The target is a DUF3168 domain-containing protein from Cytophagaceae. Its site is mostly helical, bordered by strands and loops, and mixes nonpolar side chains with several lysines.

Target sequence: MKKTPLDILTILYKLLFASSLKTAITGSVYKQKRPTGSVLEDVVVNSLPVSGDQLQRGAGNVNIYVPDLLETVAGTELRIVDTARLKVLAELAVPLLTEFNCQQYRFWLGPTDVFEEPDTGQTYLNFRIEFQFFP

Starting antibody Fv: VH: QVQLQESGPGLVKPSQTLSLTCSFSGFSLENDDTALGWIRQPSGKGLEWLAHILDELLPLYNPSLKSRLTISKDTSKNQVSLKITSVTAADTAVYFCARRDLDDQTLDSWGQGTLVTVSS VL: DIQMTQSTSSLSASVGDRVTITCRASQSVLFFLNWYQQKPGKAVKLLIYWTSNLQSGVPSRFSGSGSGTDYTLTISSLQQEDFATYFCQQYEGLPLTFGQGTKLEIK

Co-folded model of the target and the binder:
């Protein structure tokens, strides 16, 4: 049965929702979008297109949001990445996302990156997850 | 009211496949916050987690047994099943099904268990 | 795999006693730890989750504490119905793993 981006979304969402990462964060795990303006630690899962081939390939993203730290230096307030908190959450996430194999598909961890979210004063850690589905 | 009932063969010969069924009521496995899984206990020993199923595309297994385990669900019958291939005497145990609450990460409701003995 | 060790397999105690059951993890489980009670012929019962949260319907004489690798279940004044086997269980990661159990017996 052919797979769609909704299958990737479901797999990643349920995997993360069922994990200690979900328990550890101040917010929650969301499909596609988190609540507008959230300043909580949230996990957001999305999916990219899935190929139409017999050996279908696709990808998803897992984004972990953490509020920046505020530090005052010479009377100036600075927003600084909370690297310690991001590392703690990454340690819970990486074992879940590194690799998975079953009869119907496999996934593995692709590139990771760190991005600013200035609208909420946060930083998010991005995990790209690569998928291959078996006929 | 949440209820879980295990059903199994009682006696299985070595090298055969052990098949177990958990019939449940009072909750839905279509909810995102709920899963169902299997735990076993050899006589006089501790508990061993075997598997749980989060989705038809996301069965999760204990790695030490993964090659021999298959978990599946039948939503129309409110049942979850477990198969264990190539059984030996080491697979003799009481087998429990349990509901996993994914919000709190607990096994918050358990069946009473079914004894399976592997003997020639 | 994270191994959970309950170093005491059996404890003898009397009604009214304060009882402490310990559980040690082979690595930090970051408070991701639950406690269960098992009596013969009965369904296993959840007592404590997230190290210290009391499950609904569980008497307040039960409490949990700990951090890192070391966790405890405490029964402040033992009752007749508390004689059972107690298991810790970690969920920091998969596989979910249990301690081997501590059987609490009447003295």
């Amino acid at each position: 049965m052919k797979k769609t981006p909704l299958d990737i979304l479901t797999i990643l969402y349920k995997l993360l929702f069922a994990s200690s990462l979900k328990t550890a964060i101040t917010g929650s795990v969301y499909k596609q979008k988190r609540p507008t303006g959230s300043v909580l630690e949230d996990v957001v899962v999305n999916s990219l297109p899935v190929s139409g081939d017999q050996l279908q390939r696709g990808a998803g993203n897992v984004n972990i949001y953490v509020p920046d730290l505020l530090e005052t230096v010479a009377g100036t307030e600075l927003r600084i990445v909370d690297t310690a908190r991001l590392k703690v959450l990454a340690e819970l996430a990486v074992p879940l996302l590194t690799e998975f194999n079953c009869q119907q598909y496999r996934f593995w961890l692709g590139p990771t990156d760190v991005f600013e979210e200035p609208d909420t004063g946060q930083t998010y850690l991005n995990f790209r997850i690569e998928f291959q589905f078996f006929p | 009211q949440v209820q879980l009932q295990e059903s199994g063969p009682g006696l299985v010969k070595p090298s055969q496949t052990l098949s177990l069924t958990c019939s449940f009521s009072g909750f839905s496995l279509e909810n995102d916050d709920t899963a169902l899984g299997w735990i076993r206990q050899p006589s006089g020993k501790g508990l061993e987690w075997l598997a749980h199923i989060l989705d038809e595309l996301l069965p999760l297994y204990n790695p030490s047994l993964k090659s021999r385990l298959t978990i599946s669900k039948d939503t129309s019958k409110n049942q979850v099943s477990l198969k264990i291939t190539s059984v030996t005497a080491a697979d003799t145990a009481v087998y429990f099904c349990a509901r996993r609450d994914l919000d709190d990460q607990t096994l918050d409701s358990w069946g009473q268990g079914t004894l399976v003995t592997v003997s020639s | 795999d994270i191994q959970m060790t309950q170093s005491t397999s059996s404890l003898s105690a009397s009604v009214g006693d304060r009882v402490t059951i310990t559980c040690r993890a082979s690595q930090s489980v970051l408070f991701f730890l639950n406690w269960y009670q098992q009596k013969p012929g009965k369904a296993v019962k959840l007592l404590i989750y997230w190290t210290s949260n009391l499950q609904s319907g569980v008497p307040s004489r039960f409490s949990g504490s700990g951090s890192g690798t070391d966790y405890t279940l405490t029964i402040s004044s033992l009752q007749q119905e508390d004689f059972a086997t107690y298991f810790c269980q970690q969920y920091e990661g998969l596989p979910l793993t249990f301690g081997q159990g501590t059987k609490l017996e009447i003295k």

Antibody residues carry H: for heavy chain or L: for light chain, numbered sequentially along each; unprefixed residues are the target's. Each mutant is compared with the parent, the best design so far. All structures and outcomes here are computed predictions, not laboratory measurements.

## Mutant 1

Q: What happens with H: D to Y at position 32 and H: L to Y at position 57?

A: The mutant is predicted to bind far worse, so the parent stays. In the parent, H:D32 rests against Y13, while H:L57 sits among K3, D7, I11 and Q104 and makes a backbone hydrogen bond to Y105. The mutant cannot be placed reliably. A tyrosine may crowd either spot.

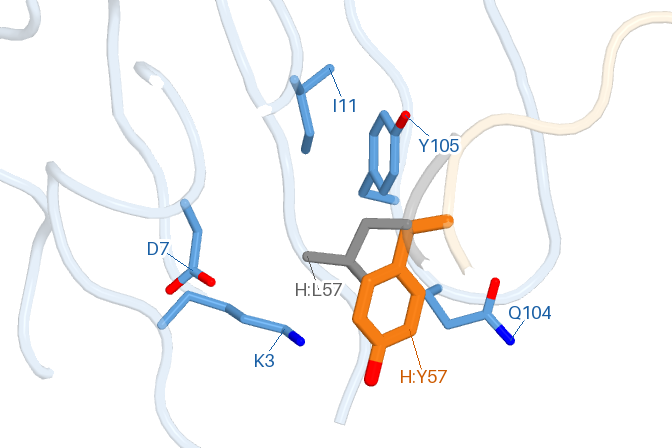
H: L to Y at position 57, with the old side chain gray, the new one orange, and target K3, D7, I11, Q104 and Y105 blue. Each close-up shows one of several predicted models, with close polar atoms joined by dashes; the text follows the consensus of the predictions, so the two can differ.

## Mutant 2

Q: What does L: E to T at position 92, in CDR-L3, do?

A: It is predicted to bind better and becomes the parent. Threonine keeps the backbone hydrogen bond to S20 but gives up packing on target L92. The H:L54 bond to K14 and the L:W50 contact with T23 also go. These losses do not explain the gain; removing a negative charge near target E91 may.

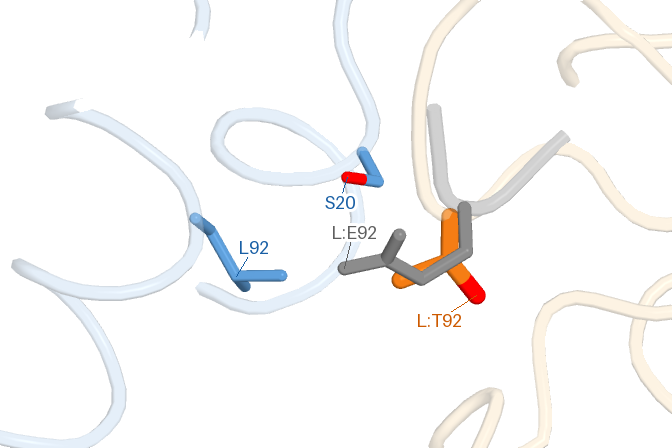
L: E to T at position 92, beside target S20 and L92.

## Mutant 3

Q: How do H: D to L at position 55, H: L to T at position 57 and H: Q to W at position 105 fare?

A: This combination is predicted to bind far worse and is dropped. No dependable complex emerges. Leucine cannot keep the H:D55 salt bridge to K14, threonine offers I11 less nonpolar surface, and tryptophan may not fit where H:Q105 bonds to the A18 backbone. Any of these could contribute.

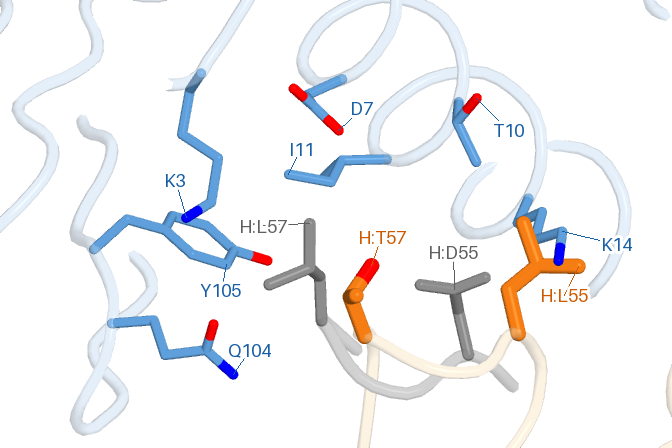
H: L to T at position 57 and D to L at position 55, overlaid on the parent's pose near target D7, I11 and K14.

## Mutant 4

Q: What follows from H: L to P at position 54 and H: L to S at position 57?

A: The mutant is predicted to bind far worse, and the parent stands. These CDR-H2 leucines normally touch A18 and the patch around I11, respectively. With the mutant's placement uncertain, we can only infer that proline distorts the loop or that serine leaves the patch uncovered.

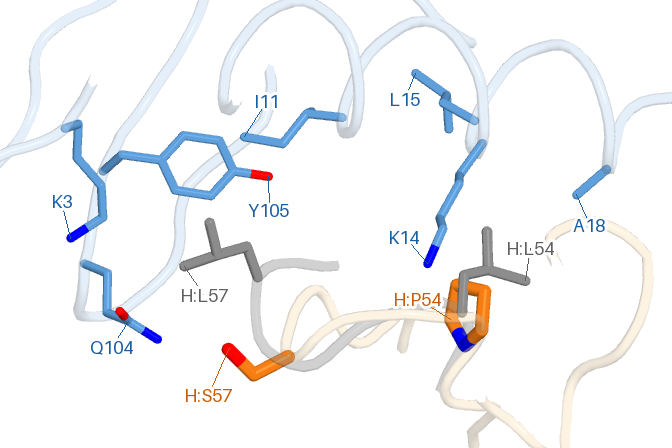
H: L to P at position 54 and L to S at position 57, overlaid on the parent's pose near target I11, K14 and A18.

## Mutant 5

Q: What about L: L to Y at position 30, in CDR-L1?

A: Predicted binding is about the same, so the edit is not kept. Leucine only grazes target L92, whereas tyrosine lies against it and hydrogen bonds to E91. H:L102 also gains a backbone bond to K22. The added contacts bring no clear benefit.

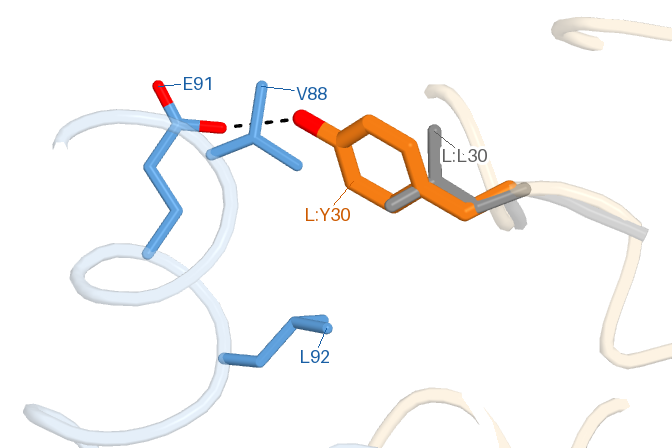
L: L to Y at position 30, beside target V88, E91 and L92.

## Mutant 6

Q: What comes of L: Y to W at position 91 with L: T to K at position 92?

A: The pair is predicted to bind better, and both edits carry forward. Tryptophan's larger ring settles against S20 and T23, which tyrosine only brushes. Lysine keeps the S20 backbone bond, touches target L92 and forms a salt bridge with E91. Elsewhere, L:W50 replaces L:F32 on T23, and H:L102 trades its F17 contact for a backbone bond to K22. Fuller packing, complementary charge or both may account for the gain.

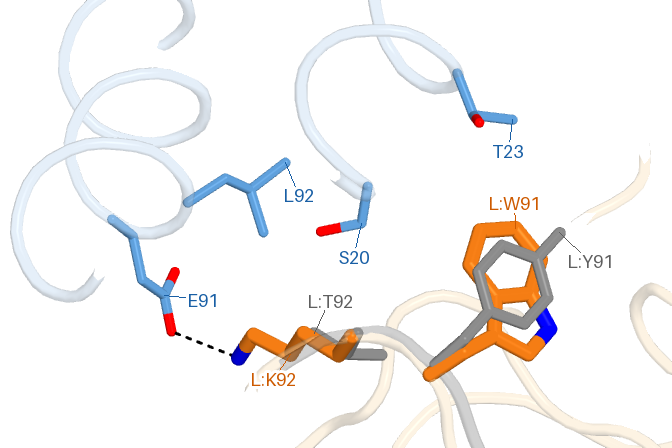
L: Y to W at position 91 and T to K at position 92, with target S20, T23, E91 and L92.

## Mutant 7

Q: How does the parent respond to H: L to Y at position 60 and L: W to H at position 91?

A: The result is predicted to bind worse and is set aside. Tyrosine meets F100 as leucine does, but the smaller histidine loses T23 and scarcely reaches S20. Hydrogen bonds from H:R100 to A18 and from H:Q105 to S19 vanish too, as does the H:L57 contact with K3. These losses may outweigh new packing by L:L30 and L:F32.

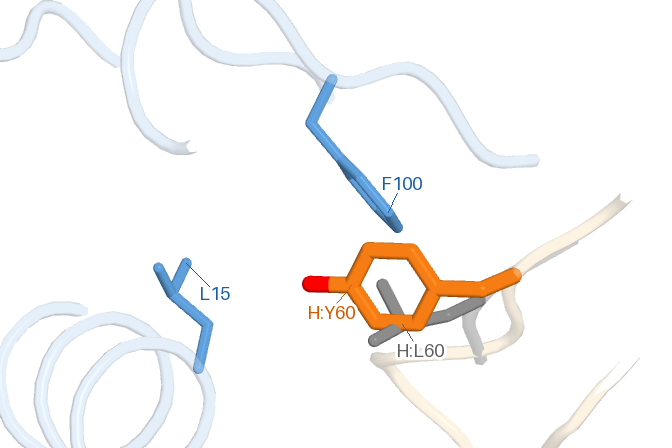
H: L to Y at position 60, beside target L15 and F100.

## Mutant 8

Q: What is the effect of H: D to N at position 103, H: Q to D at position 105 and L: W to D at position 91?

A: This mutant is predicted to bind far worse, so none is retained. It has no trustworthy bound arrangement. Asparagine removes the charge that pairs with K22. One aspartate replaces a hydrogen bond donor facing the A18 and S19 backbone, and the other replaces the ring covering S20 and T23. Burying those new charges is plausibly costly.

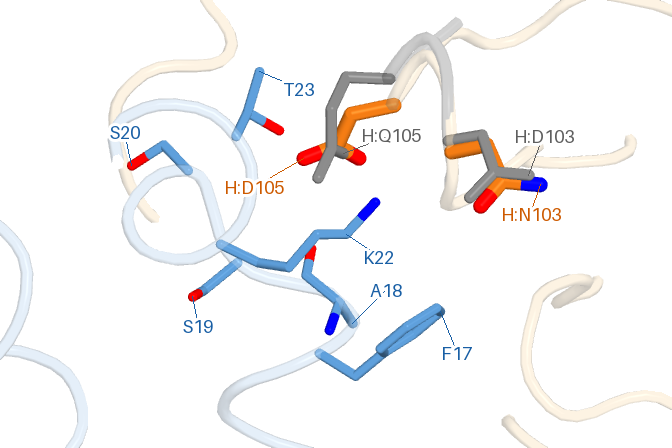
H: D to N at position 103 and Q to D at position 105, overlaid on the parent's pose near target A18, S19 and K22.

## Mutant 9

Q: What happens with H: P to M at position 59 and L: W to L at position 91?

A: Predicted binding is essentially unchanged, and the parent stays. Methionine, like proline, hardly reaches F100. Leucine gives up most of tryptophan's packing, but H:D32 gains a salt bridge to K14, and CDR-H3 swaps bonds to A18 and K22 for contacts with F17. The changes may offset each other, so tryptophan appears replaceable here.

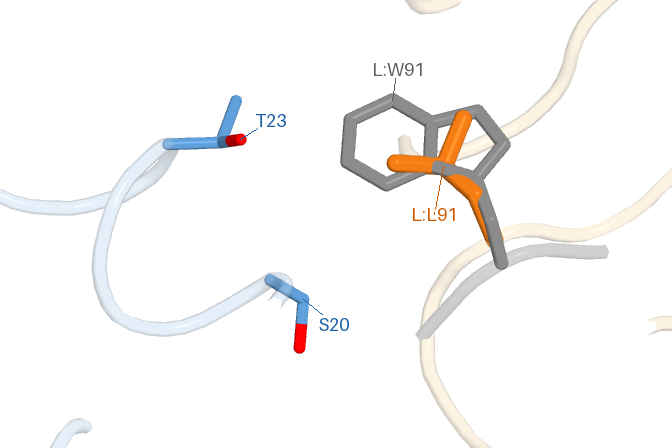
L: W to L at position 91, beside target S20 and T23.

## Mutant 10

Q: What does L: L to Y at position 30 do in the current parent?

A: It is again predicted to bind about as well, and is left out. Tyrosine turns a glancing contact with target L92 into packing on V88, E91 and L92, plus a hydrogen bond to E91. Perhaps these contacts only repay the cost of displacing water.

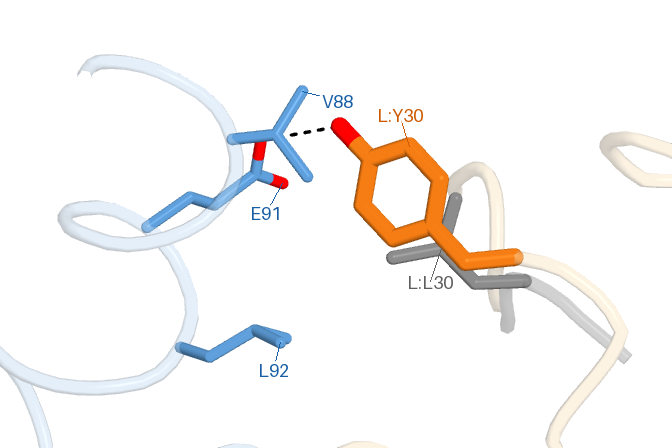
L: L to Y at position 30, with target V88, E91 and L92.

## Mutant 11

Q: How do H: D to W at position 55 and H: Q to I at position 105 fare?

A: Together they are predicted to bind far worse and are discarded. Tryptophan cannot form the salt bridge to K14, and isoleucine's side chain cannot hydrogen bond to the A18 and S19 backbone. Losing these polar links is a likely cause, though no reliable structure confirms it.

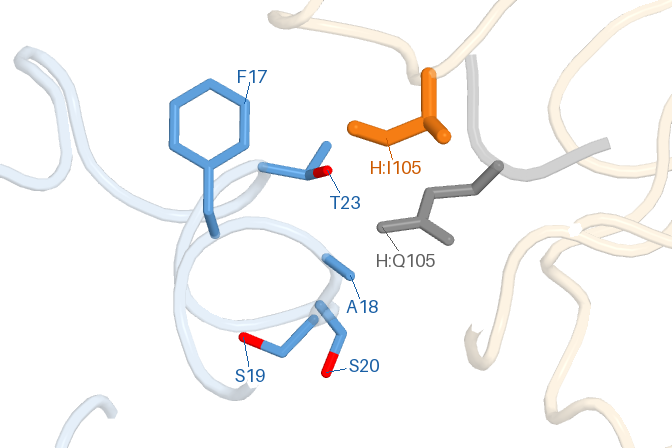
H: Q to I at position 105, near target F17, A18 and S19.

## Mutant 12

Q: What about H: Q to N at position 105 with L: F to N at position 32?

A: The mutant is predicted to bind far worse, leaving the parent in place. Its position on the target is uncertain. The heavy edit shortens the amide that reaches A18 and S19, while the light edit removes a ring lying against S20, A24 and L92. This pair alone cannot separate their effects.

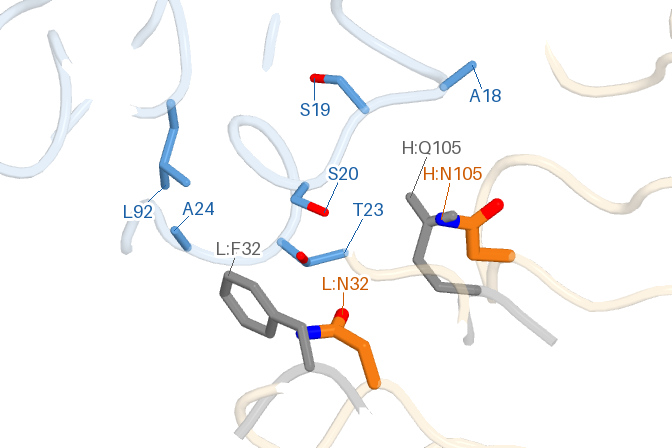
H: Q to N at position 105 and L: F to N at position 32, with target A18, S19, S20, A24 and L92.

## Mutant 13

Q: What follows from H: P to K at position 59, H: Q to N at position 105 and L: T to A at position 51?

A: This mutant is predicted to bind better, and all three edits enter the parent. Asparagine keeps the A18 backbone bond but not the one to S19. Lysine only skims F100, and L:A51, like the threonine it replaces, has no lasting target contact. Elsewhere, H:D32 pairs with K14, H:L102 reaches F17 and L:F32 reaches T23, while H:L54 and H:L57 shed some packing. The benefit may be indirect, and no single edit can claim it. Since asparagine is tolerated here, losing L:F32 becomes the likelier problem in mutant 12.

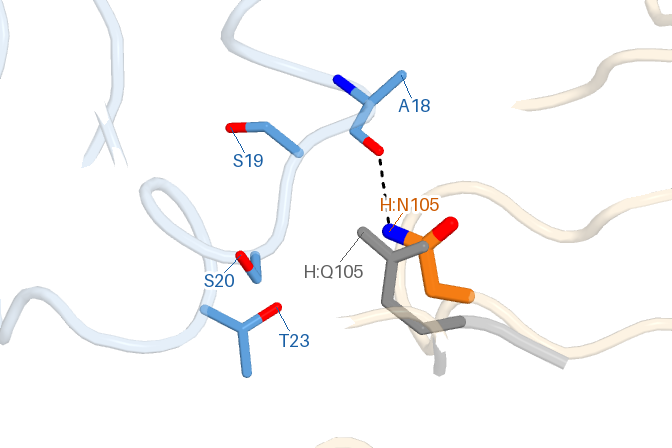
H: Q to N at position 105, near target A18, S19, S20 and T23.

## Mutant 14

Q: What comes of L: W to Y at position 91 and L: K to E at position 92?

A: With these starting residues restored, the mutant is predicted to bind worse and is not kept. Both positions hold their contacts with S20, T23 and target L92, and H:N105 even gains a bond to S19, so contacts do not explain the decline. Repulsion between glutamate and target E91 would fit both this result and mutant 2.

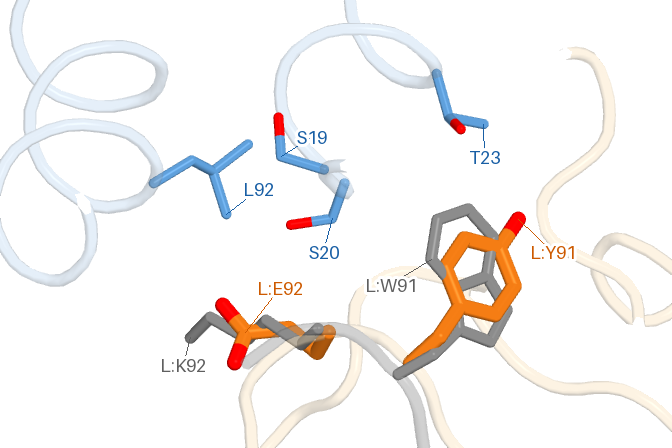
L: W to Y at position 91 and K to E at position 92, with target S19, S20, T23 and L92.

## Mutant 15

Q: What does H: N to R at position 105 do?

A: The arginine mutant is predicted to bind worse, so asparagine stays. Arginine bonds to the backbone of F17 instead of A18 and leans on A18, but brings its positive charge close to K22. H:L102 also loses its backbone bond to K22. Disturbance around that lysine probably outweighs the regained H:L54 packing on A18 and L:K92 salt bridge to E91.

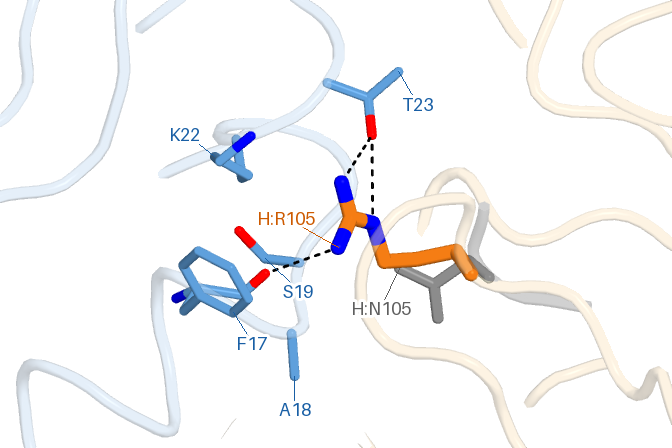
H: N to R at position 105, near target F17, A18 and K22.

## What this target wants

Mutant 13 is the best design overall and is predicted to bind far better than the start. It carries H:K59, H:N105, L:A51, L:W91 and L:K92.

Final sequences: VH: QVQLQESGPGLVKPSQTLSLTCSFSGFSLENDDTALGWIRQPSGKGLEWLAHILDELLKLYNPSLKSRLTISKDTSKNQVSLKITSVTAADTAVYFCARRDLDDNTLDSWGQGTLVTVSS VL: DIQMTQSTSSLSASVGDRVTITCRASQSVLFFLNWYQQKPGKAVKLLIYWASNLQSGVPSRFSGSGSGTDYTLTISSLQQEDFATYFCQQWKGLPLTFGQGTKLEIK

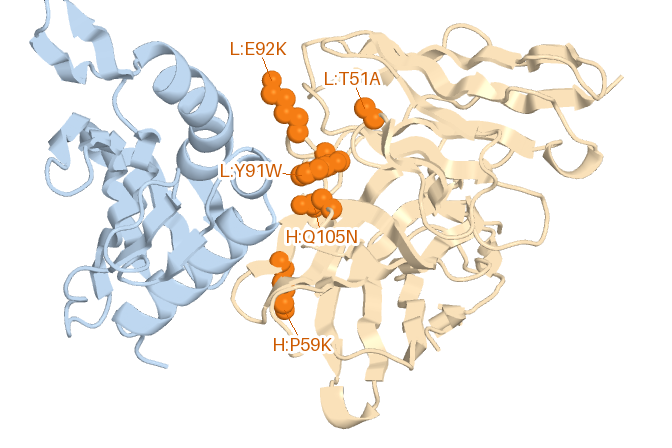
The final complex, with the target pale blue, the binder pale orange, and side chains that differ from the start as orange spheres.

The predictions favor acidic side chains facing the target's lysines: H:D32 and H:D55 at K14, and H:D103 at K22. They favor leucines on the nonpolar patches, with H:L57 against I11, H:L58 against L15 and F100, and H:L102 against F17 and A18. These preferences rest on modelled contacts and combined edits, since none of these positions is changed alone.

The A18 backbone takes hydrogen bonds from H:R100 and from heavy position 105, where a neutral amide, N or Q, is favored. Around S20 and T23, the predictions favor an aromatic L:F32 and a sizeable hydrophobic residue at light position 91, tryptophan or possibly leucine. At light position 92, near target E91, designs with threonine or lysine fare better than those with glutamate.

The predictions argue against positive charge at heavy position 105, negative charge at light positions 91 and 92, and combinations that remove H:L57, L:F32 or the aspartates facing lysines. Extra contacts alone, as with tyrosine at light position 30, do not ensure better predicted binding.